Antibody Fv variants against human PPT2

Target, human lysosomal thioesterase PPT2: SYKPVIVVHGLFDSSYSFRHLLEYINETHPGTVVTVLDLFDGRESLRPLWEQVQGFREAVVPIMAKAPQGVHLICYSQGGLVCRALLSVMDDHNVDSFISLSSPQMGQYGDTDYLKWLFPTSMRSNLYRICYSPWGQEFSICNYWHDPHHDDLYLNASSFLALINGERDHPNATVWRKNFLRVGHLVLIGGPDDGVITPWQSSFFGFYDANETVLEMEEQLVYLRDSFGLKTLLARGAIVRCPMAGISHTAWHSNRTLYETCIEPWLS

Starting Fv, heavy and light chains: VH: QVQLVQSGAEVKKPGSSVKVSCKASGYTFSSYAISWVRQAPGQGLEYLGFIIPIFEARDYNEKFKGRVTITADKSTSTAYMELSSLRSEDTAVYYCARVDFEEYGSYPMDVWGQGTMVTVSS VL: DVVMTQSPLSLPVTLGQPASISCRSSQSLVWRDGNTWLNWFQQRPGQSPRRLIYKVSDRDSGVPDRFSGSGSGTDFTLKISRVEAEDVGVYYCMQTTHWPQTFGQGTKLEIK

Modelled complex:
Amino acid sequence: SYKPVIVVHGLFDSSYSFRHLLEYINETHPGTVVTVLDLFDGRESLRPLWEQVQGFREAVVPIMAKAPQGVHLICYSQGGLVCRALLSVMDDHNVDSFISLSSPQMGQYGDTDYLKWLFPTSMRSNLYRICYSPWGQEFSICNYWHDPHHDDLYLNASSFLALINGERDHPNATVWRKNFLRVGHLVLIGGPDDGVITPWQSSFFGFYDANETVLEMEEQLVYLRDSFGLKTLLARGAIVRCPMAGISHTAWHSNRTLYETCIEPWLS
Amino acid sequence: QVQLVQSGAEVKKPGSSVKVSCKASGYTFSSYAISWVRQAPGQGLEYLGFIIPIFEARDYNEKFKGRVTITADKSTSTAYMELSSLRSEDTAVYYCARVDFEEYGSYPMDVWGQGTMVTVSS
Amino acid sequence: DVVMTQSPLSLPVTLGQPASISCRSSQSLVWRDGNTWLNWFQQRPGQSPRRLIYKVSDRDSGVPDRFSGSGSGTDFTLKISRVEAEDVGVYYCMQTTHWPQTFGQGTKLEIK
């Protein structure tokens, strides 16, 4: 009686990470069919995001076909970007709730907890040299790297984020917006203690200006121009913001209070 | 001065493996890519793959997937290329080369190692 | 894979005369930032390849101005205005716009 739930994991991640989330769904929505997609696990999550979008698209088509009343997406971290692109490229998706679980929706400008020991903090100011190159754009991290001090390079070189945000012209931009707007609800989850998503407000479509001052979603050009439908969704009452403090990046899918507060109400 | 120094020549039997080293100096190793290219005797250049050590990110030419492994040791500023299940057609000089990220737009490989001859014969 | 086709494959040239090497790609090499990632390498006998030209026409540091590159889209040319004895070797074009990176077959320049 409940809509099926499809779960998409993040960077260096796998389907096992969601075992607690599965337990919570089973307890509150017994009989719900939950599919945690096991594509692009571990190091394969570094593959270009468009490649991941294509693979996940192929996996979700049969699930959506079996559920004509609709499905829900729960998409974690990097997986939230995959899911947003899916909703843009699929003209026949039937997603009701798109639940974005601490995802870098406006990009990333900082180290992940996993990578902090690998390079000094000064590397974020220099990563644009790698990421905005043909070599760098072959890796998912660089597909959403967003250096606020080199915005011109971001706008020209990004193979993924600048396109799905409508920040660079693309012949499919109008169709992508139309497809994305078919979603019933956009549920944005994240918080200040995440420790990985930088700025954490990226999970709510906020991001840095050139002075590293965070501009909220409603101050972003992509919102103001309604490039991919955020302004329309907000006006429609379809955007739900659910910030929660005290949760680290790896704990979003294993915190019962977070589930009950931010996820459970949207799993009709 | 940027420099890439490779390990010495190797003679191998078919079916075995070879691991070629490439020690870098004169620059910040972890922040640049190291590419691997080979050249069979009297033939042209063939791209094998690369590693970007800061992301621990690597990718391989499809032709060699399953047989090639490219790694890096940031503590010694050394990249490695290992090719397994060797065949006689793998006889070649193997080069490492740095991808130039010093300035935006100055790609490609600006500094090359001296080359390592790998001979595969029974 | 993008196929890079060089012509001629063998180029005998008289000292002091010009030389011209053609490189054609099977796909456009214009990358999304508007730059064209077509490169030229020189390999002298017994040596490692050396970067000569990048981004179609930009000479690397220390490369003489008698070397020039030109072209757009899929058709590219390396020119040597006056061939000198040290120019003997094999010249390769290489594209980095598309994965995997690919080289042309090489053009062997010899003094006749």

The site was largely helical, centred on target residues L127 to C142 and flanked by R43, R47, W117 and the stretch from N156 to S159. Numbering ran sequentially along each chain. All structures and binding effects were computed rather than measured, and may be mistaken. Each round modified the parent, meaning the best design up to that point.

Round 1 substituted I to F at heavy position 54, in CDR-H2. The variant was predicted to bind less tightly than the parent. Neither could be placed reliably on the target, so no contacts explained the cost of the larger side chain. The starting design remained the parent.

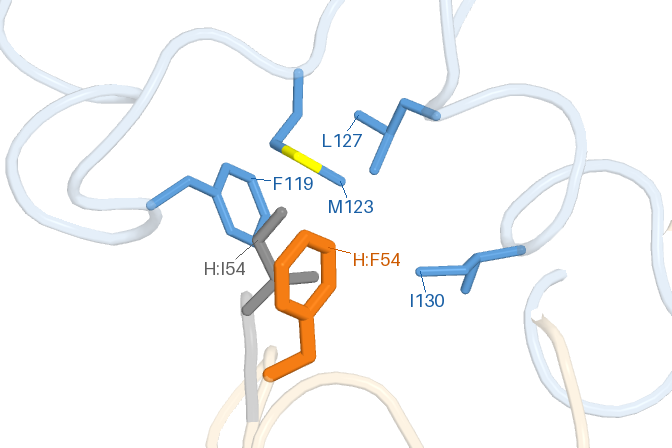
I to F at heavy position 54, with the old side chain gray, the new one orange, and target F119, M123, L127 and I130 blue. The close-ups each come from a single predicted structure, whose polar contacts are dashed; the text goes by what most predictions agree on, which may be fewer bonds.

Round 2 substituted Q to D at light position 101, in CDR-L3. Predicted binding afterwards was reduced. The pose was uncertain with either the amide or the shorter acid, leaving no structural explanation, and the substitution was dropped.

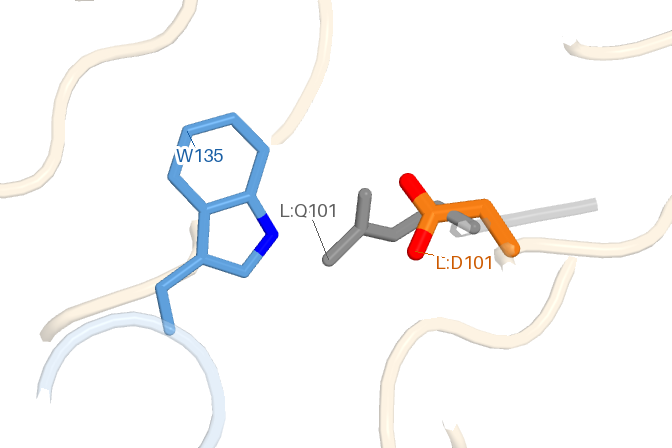
Q to D at light position 101, with target W135.

Round 3 swapped Q to R at light position 101, and the Fv ended up a far stronger predicted binder. A well-defined pose appeared, in which light R101 formed a salt bridge with target E138, lay against W135 and hydrogen-bonded to the backbone of P134. A long, positive side chain probably suited this pairing of an acid and an aromatic ring, which would also fit the poorer result with D. This variant became the parent.

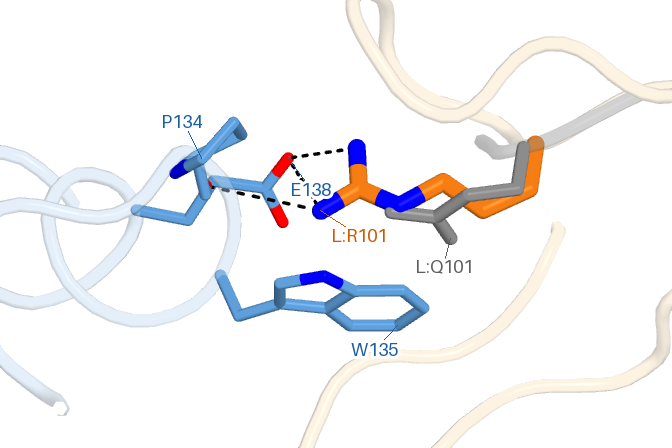
Q to R at light position 101, with target P134, W135 and E138.

Round 4 combined F to W at heavy position 50, F to G at heavy position 101 and R to L at light position 32. These seemed to leave predicted affinity far lower. In the parent, heavy F50 had touched target W135 and F139, while heavy F101 covered target R129, I130, S133 and W135. Light R32 had hydrogen-bonded to the backbone of target A157, though close to the like-charged R168. The variant had no dependable pose and was set aside. Losing the heavy F101 ring was a plausible cause, but was not tested alone.

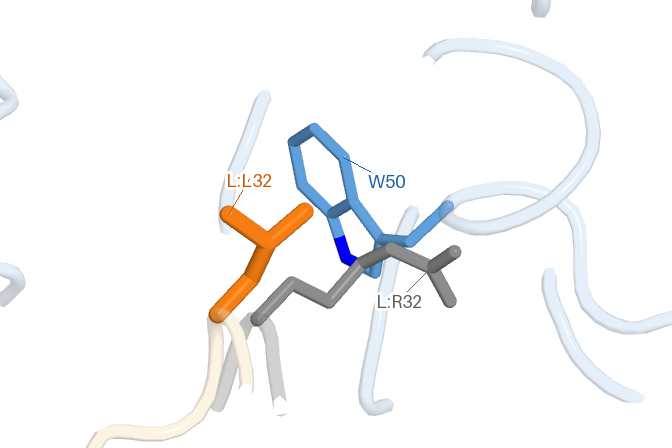
R to L at light position 32, with the parent overlaid on the variant's pose and target W50 drawn.

Round 5 substituted R to N at heavy position 58, F to Q at heavy position 101 and D to L at light position 33. What these did to predicted binding was weaken it greatly, and the pose became uncertain. Heavy R58 had sat against the similarly charged target R43, and light D33 had only grazed target N156. Neither looked like an anchor, so suspicion again fell on removing the aromatic ring from CDR-H3. The parent stood.

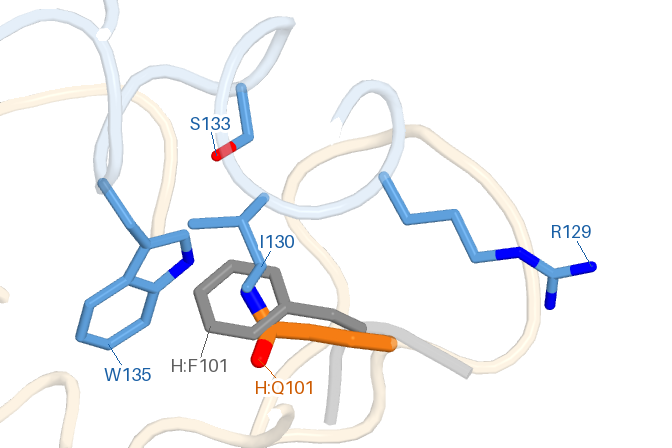
F to Q at heavy position 101, with target R129, I130, S133 and W135.

Round 6 concerned F to Y at heavy position 50, E to D at heavy position 102 and T to S at light position 96. Together they helped predicted binding. Heavy Y50 kept the ring contacts with target W135 and F139 and added hydrogen bonds to E138 and the W135 backbone. Heavy D102 lost a backbone hydrogen bond to target R129, while light S96 still touched target W135. Elsewhere, heavy S106 gained a hydrogen bond to target W135, and light R101 lost its bond to target P134. The new hydroxyl may have driven the gain, although its effect was not isolated. All three were carried forward.

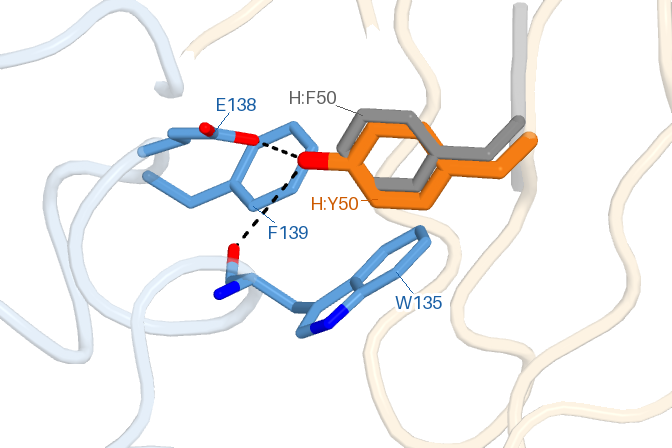
F to Y at heavy position 50, with target W135, E138 and F139.

Round 7 substituted A to V at heavy position 57, in CDR-H2. The modelled complex was far less tight than the parent's. The alanine methyl had rested on target F139, whereas valine gave no reliable pose. Branching so near the backbone may have crowded the loop. Alanine was retained.

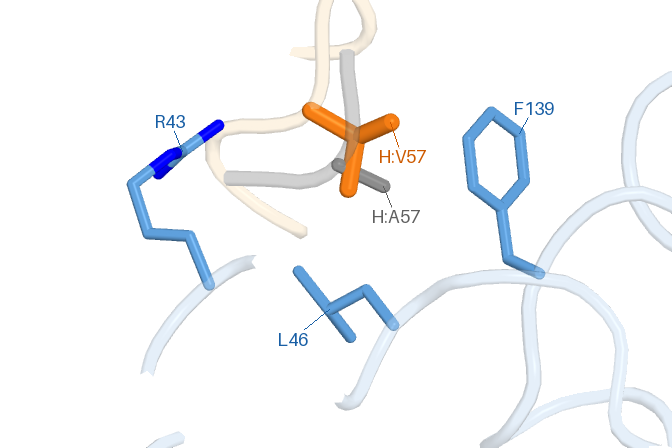
A to V at heavy position 57, with target R43, L46 and F139.

Round 8 substituted I to F at heavy position 52, in the same loop. Computed binding afterwards was sharply reduced. Heavy I52 had fitted against target I130, W135 and F139, and with phenylalanine the Fv could no longer be placed with confidence. The rigid ring was presumably the wrong shape for this hydrophobic patch, and it was not kept.

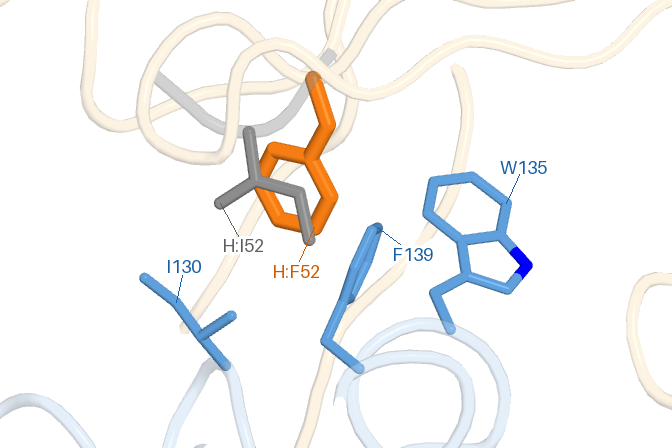
I to F at heavy position 52, with target I130, W135 and F139.

Round 9 swapped E to R at heavy position 56 and D to E at heavy position 102, and the Fv ended up a far weaker predicted binder, without a settled pose. Heavy E56 had made a salt bridge and a backbone hydrogen bond with target R43, while heavy D102 scarcely reached target R129. Since an earlier parent had accommodated heavy E102, the charge reversal facing target R43 was the likelier cause. Both were dropped.

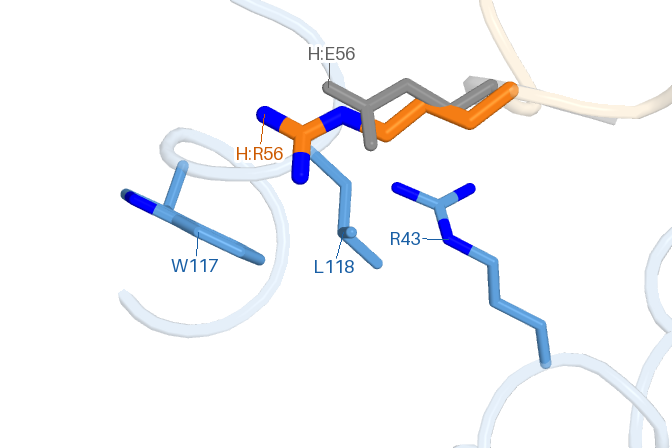
E to R at heavy position 56, with target R43, W117 and L118.

Round 10 combined D to E at heavy position 102, W to F at light position 31 and S to T at light position 96. These appeared to leave modelled affinity much lower, with the pose unresolved. Light W31, in CDR-L1, had spanned target Y132, S133, P134, Q137 and A157. The other two substitutions restored residues from the well-placed round 3 design, suggesting that the smaller ring could not cover this surface. The parent was unchanged.

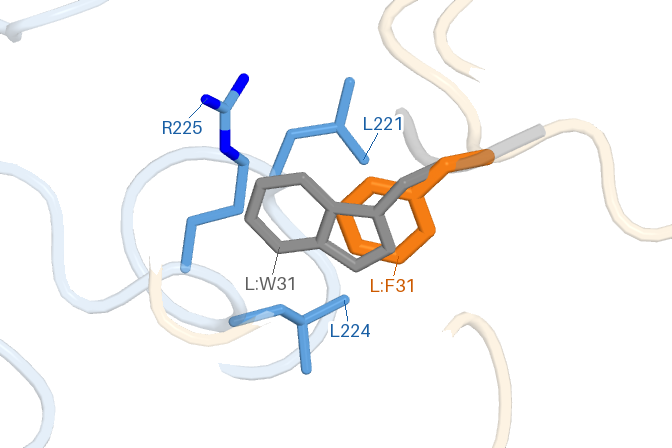
W to F at light position 31, with the parent overlaid on the variant's pose and target L221, L224 and R225 drawn.

Round 11 substituted R to A at heavy position 58, D to N at heavy position 59 and W to Y at light position 37. Their effect on predicted binding was to strengthen it. Heavy A58 removed a positive charge beside target R43. Heavy N59 traded a salt bridge with target R47 for a hydrogen bond and added contact with F139. Light Y37 met target P134, as the tryptophan had. Reduced repulsion and the added packing may both have contributed. This variant became the parent.

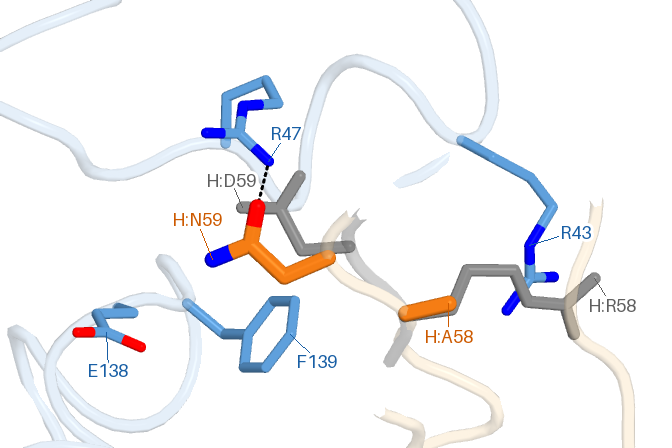
R to A at heavy position 58 and D to N at heavy position 59, with target R43, R47, E138 and F139.

Round 12 concerned A to L at heavy position 57. It hurt predicted binding, although leucine kept contact with target F139 and also reached L46 and R47. Neighbouring contacts shifted: heavy I52 exchanged target I130 for W135, and heavy I54 lost target L127. Taken with the valine result, this suggested that extra bulk disturbed the seating of CDR-H2. Alanine stayed.

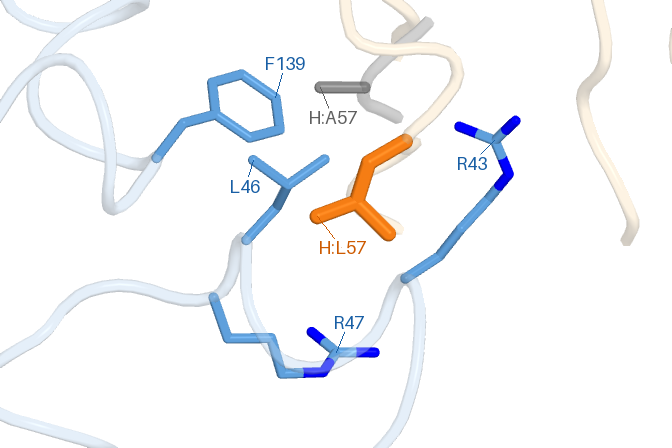
A to L at heavy position 57, with target R43, L46, R47 and F139.

Round 13 substituted N to D at heavy position 59, Y to W at light position 37 and R to L at light position 101. The complex was predicted to be far less tight than the parent's, and its pose was unreliable. The first two restored residues that had previously contacted target R47 and P134. Leucine could not replace the salt bridge from light R101 to target E138, making it the more probable cause. None was kept.

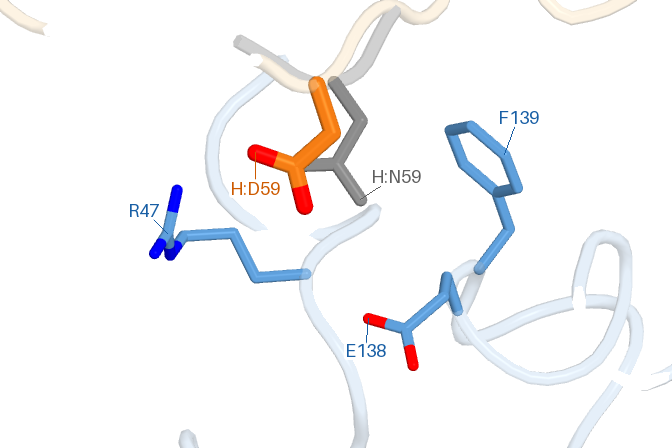
N to D at heavy position 59, with target R47, E138 and F139.

Round 14 combined N to Y at heavy position 59, F to Y at heavy position 101 and W to H at light position 31. Expected binding afterwards was greatly reduced. Heavy Y59 lost the hydrogen bond to target R47 and lay against P48 and E138 instead. Heavy Y101 no longer reached target I130, and light H31 retained only target P134. Heavy F55 also shifted off target L127 and C131. The loss could not be assigned to one substitution, and the parent stood.

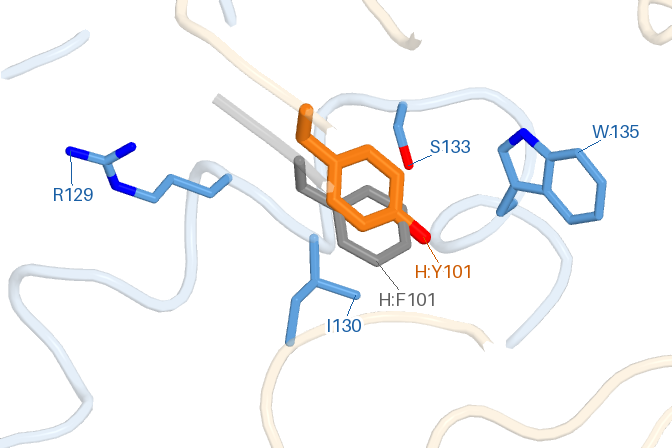
F to Y at heavy position 101, with target R129, I130, S133 and W135.

The round 11 variant ranked highest, with predicted binding far better than the start. It carried heavy Y50, A58, N59 and D102, and light Y37, S96 and R101.

Final Fv: VH: QVQLVQSGAEVKKPGSSVKVSCKASGYTFSSYAISWVRQAPGQGLEYLGYIIPIFEAANYNEKFKGRVTITADKSTSTAYMELSSLRSEDTAVYYCARVDFDEYGSYPMDVWGQGTMVTVSS VL: DVVMTQSPLSLPVTLGQPASISCRSSQSLVWRDGNTYLNWFQQRPGQSPRRLIYKVSDRDSGVPDRFSGSGSGTDFTLKISRVEAEDVGVYYCMQSTHWPRTFGQGTKLEIK

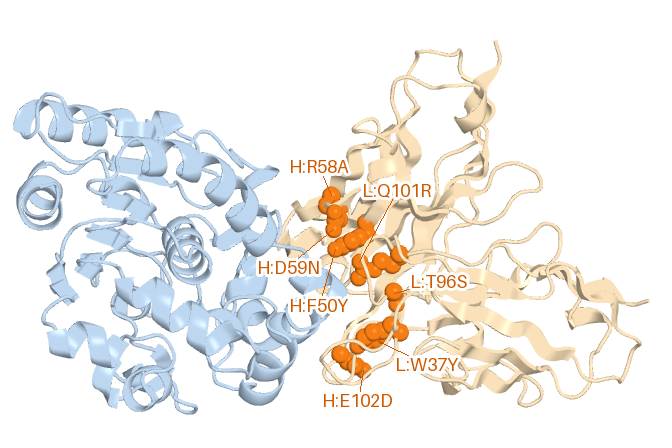
The whole final complex, with the target pale blue, the Fv pale orange and side chains that differ from the start as orange spheres.

The predictions favored an Fv that surrounded target W135 and supplied polar partners for target E138. The clearest preference was a long, positive side chain at light position 101. Heavy I52 provided aliphatic packing, and heavy position 57 did best when small. Evidence from combined substitutions also favored a hydroxyl-bearing ring at heavy position 50, phenylalanine at heavy position 101 and a broad tryptophan at light position 31. Facing target R43 and R47, the preferred set was acidic heavy E56, small uncharged heavy A58 and hydrogen-bonding heavy N59. The predictions argued against added bulk at heavy positions 52 and 57, an acid at light position 101 and, less directly, positive charge beside target R43 or shrinking the aromatic side chains at heavy position 101 and light position 31.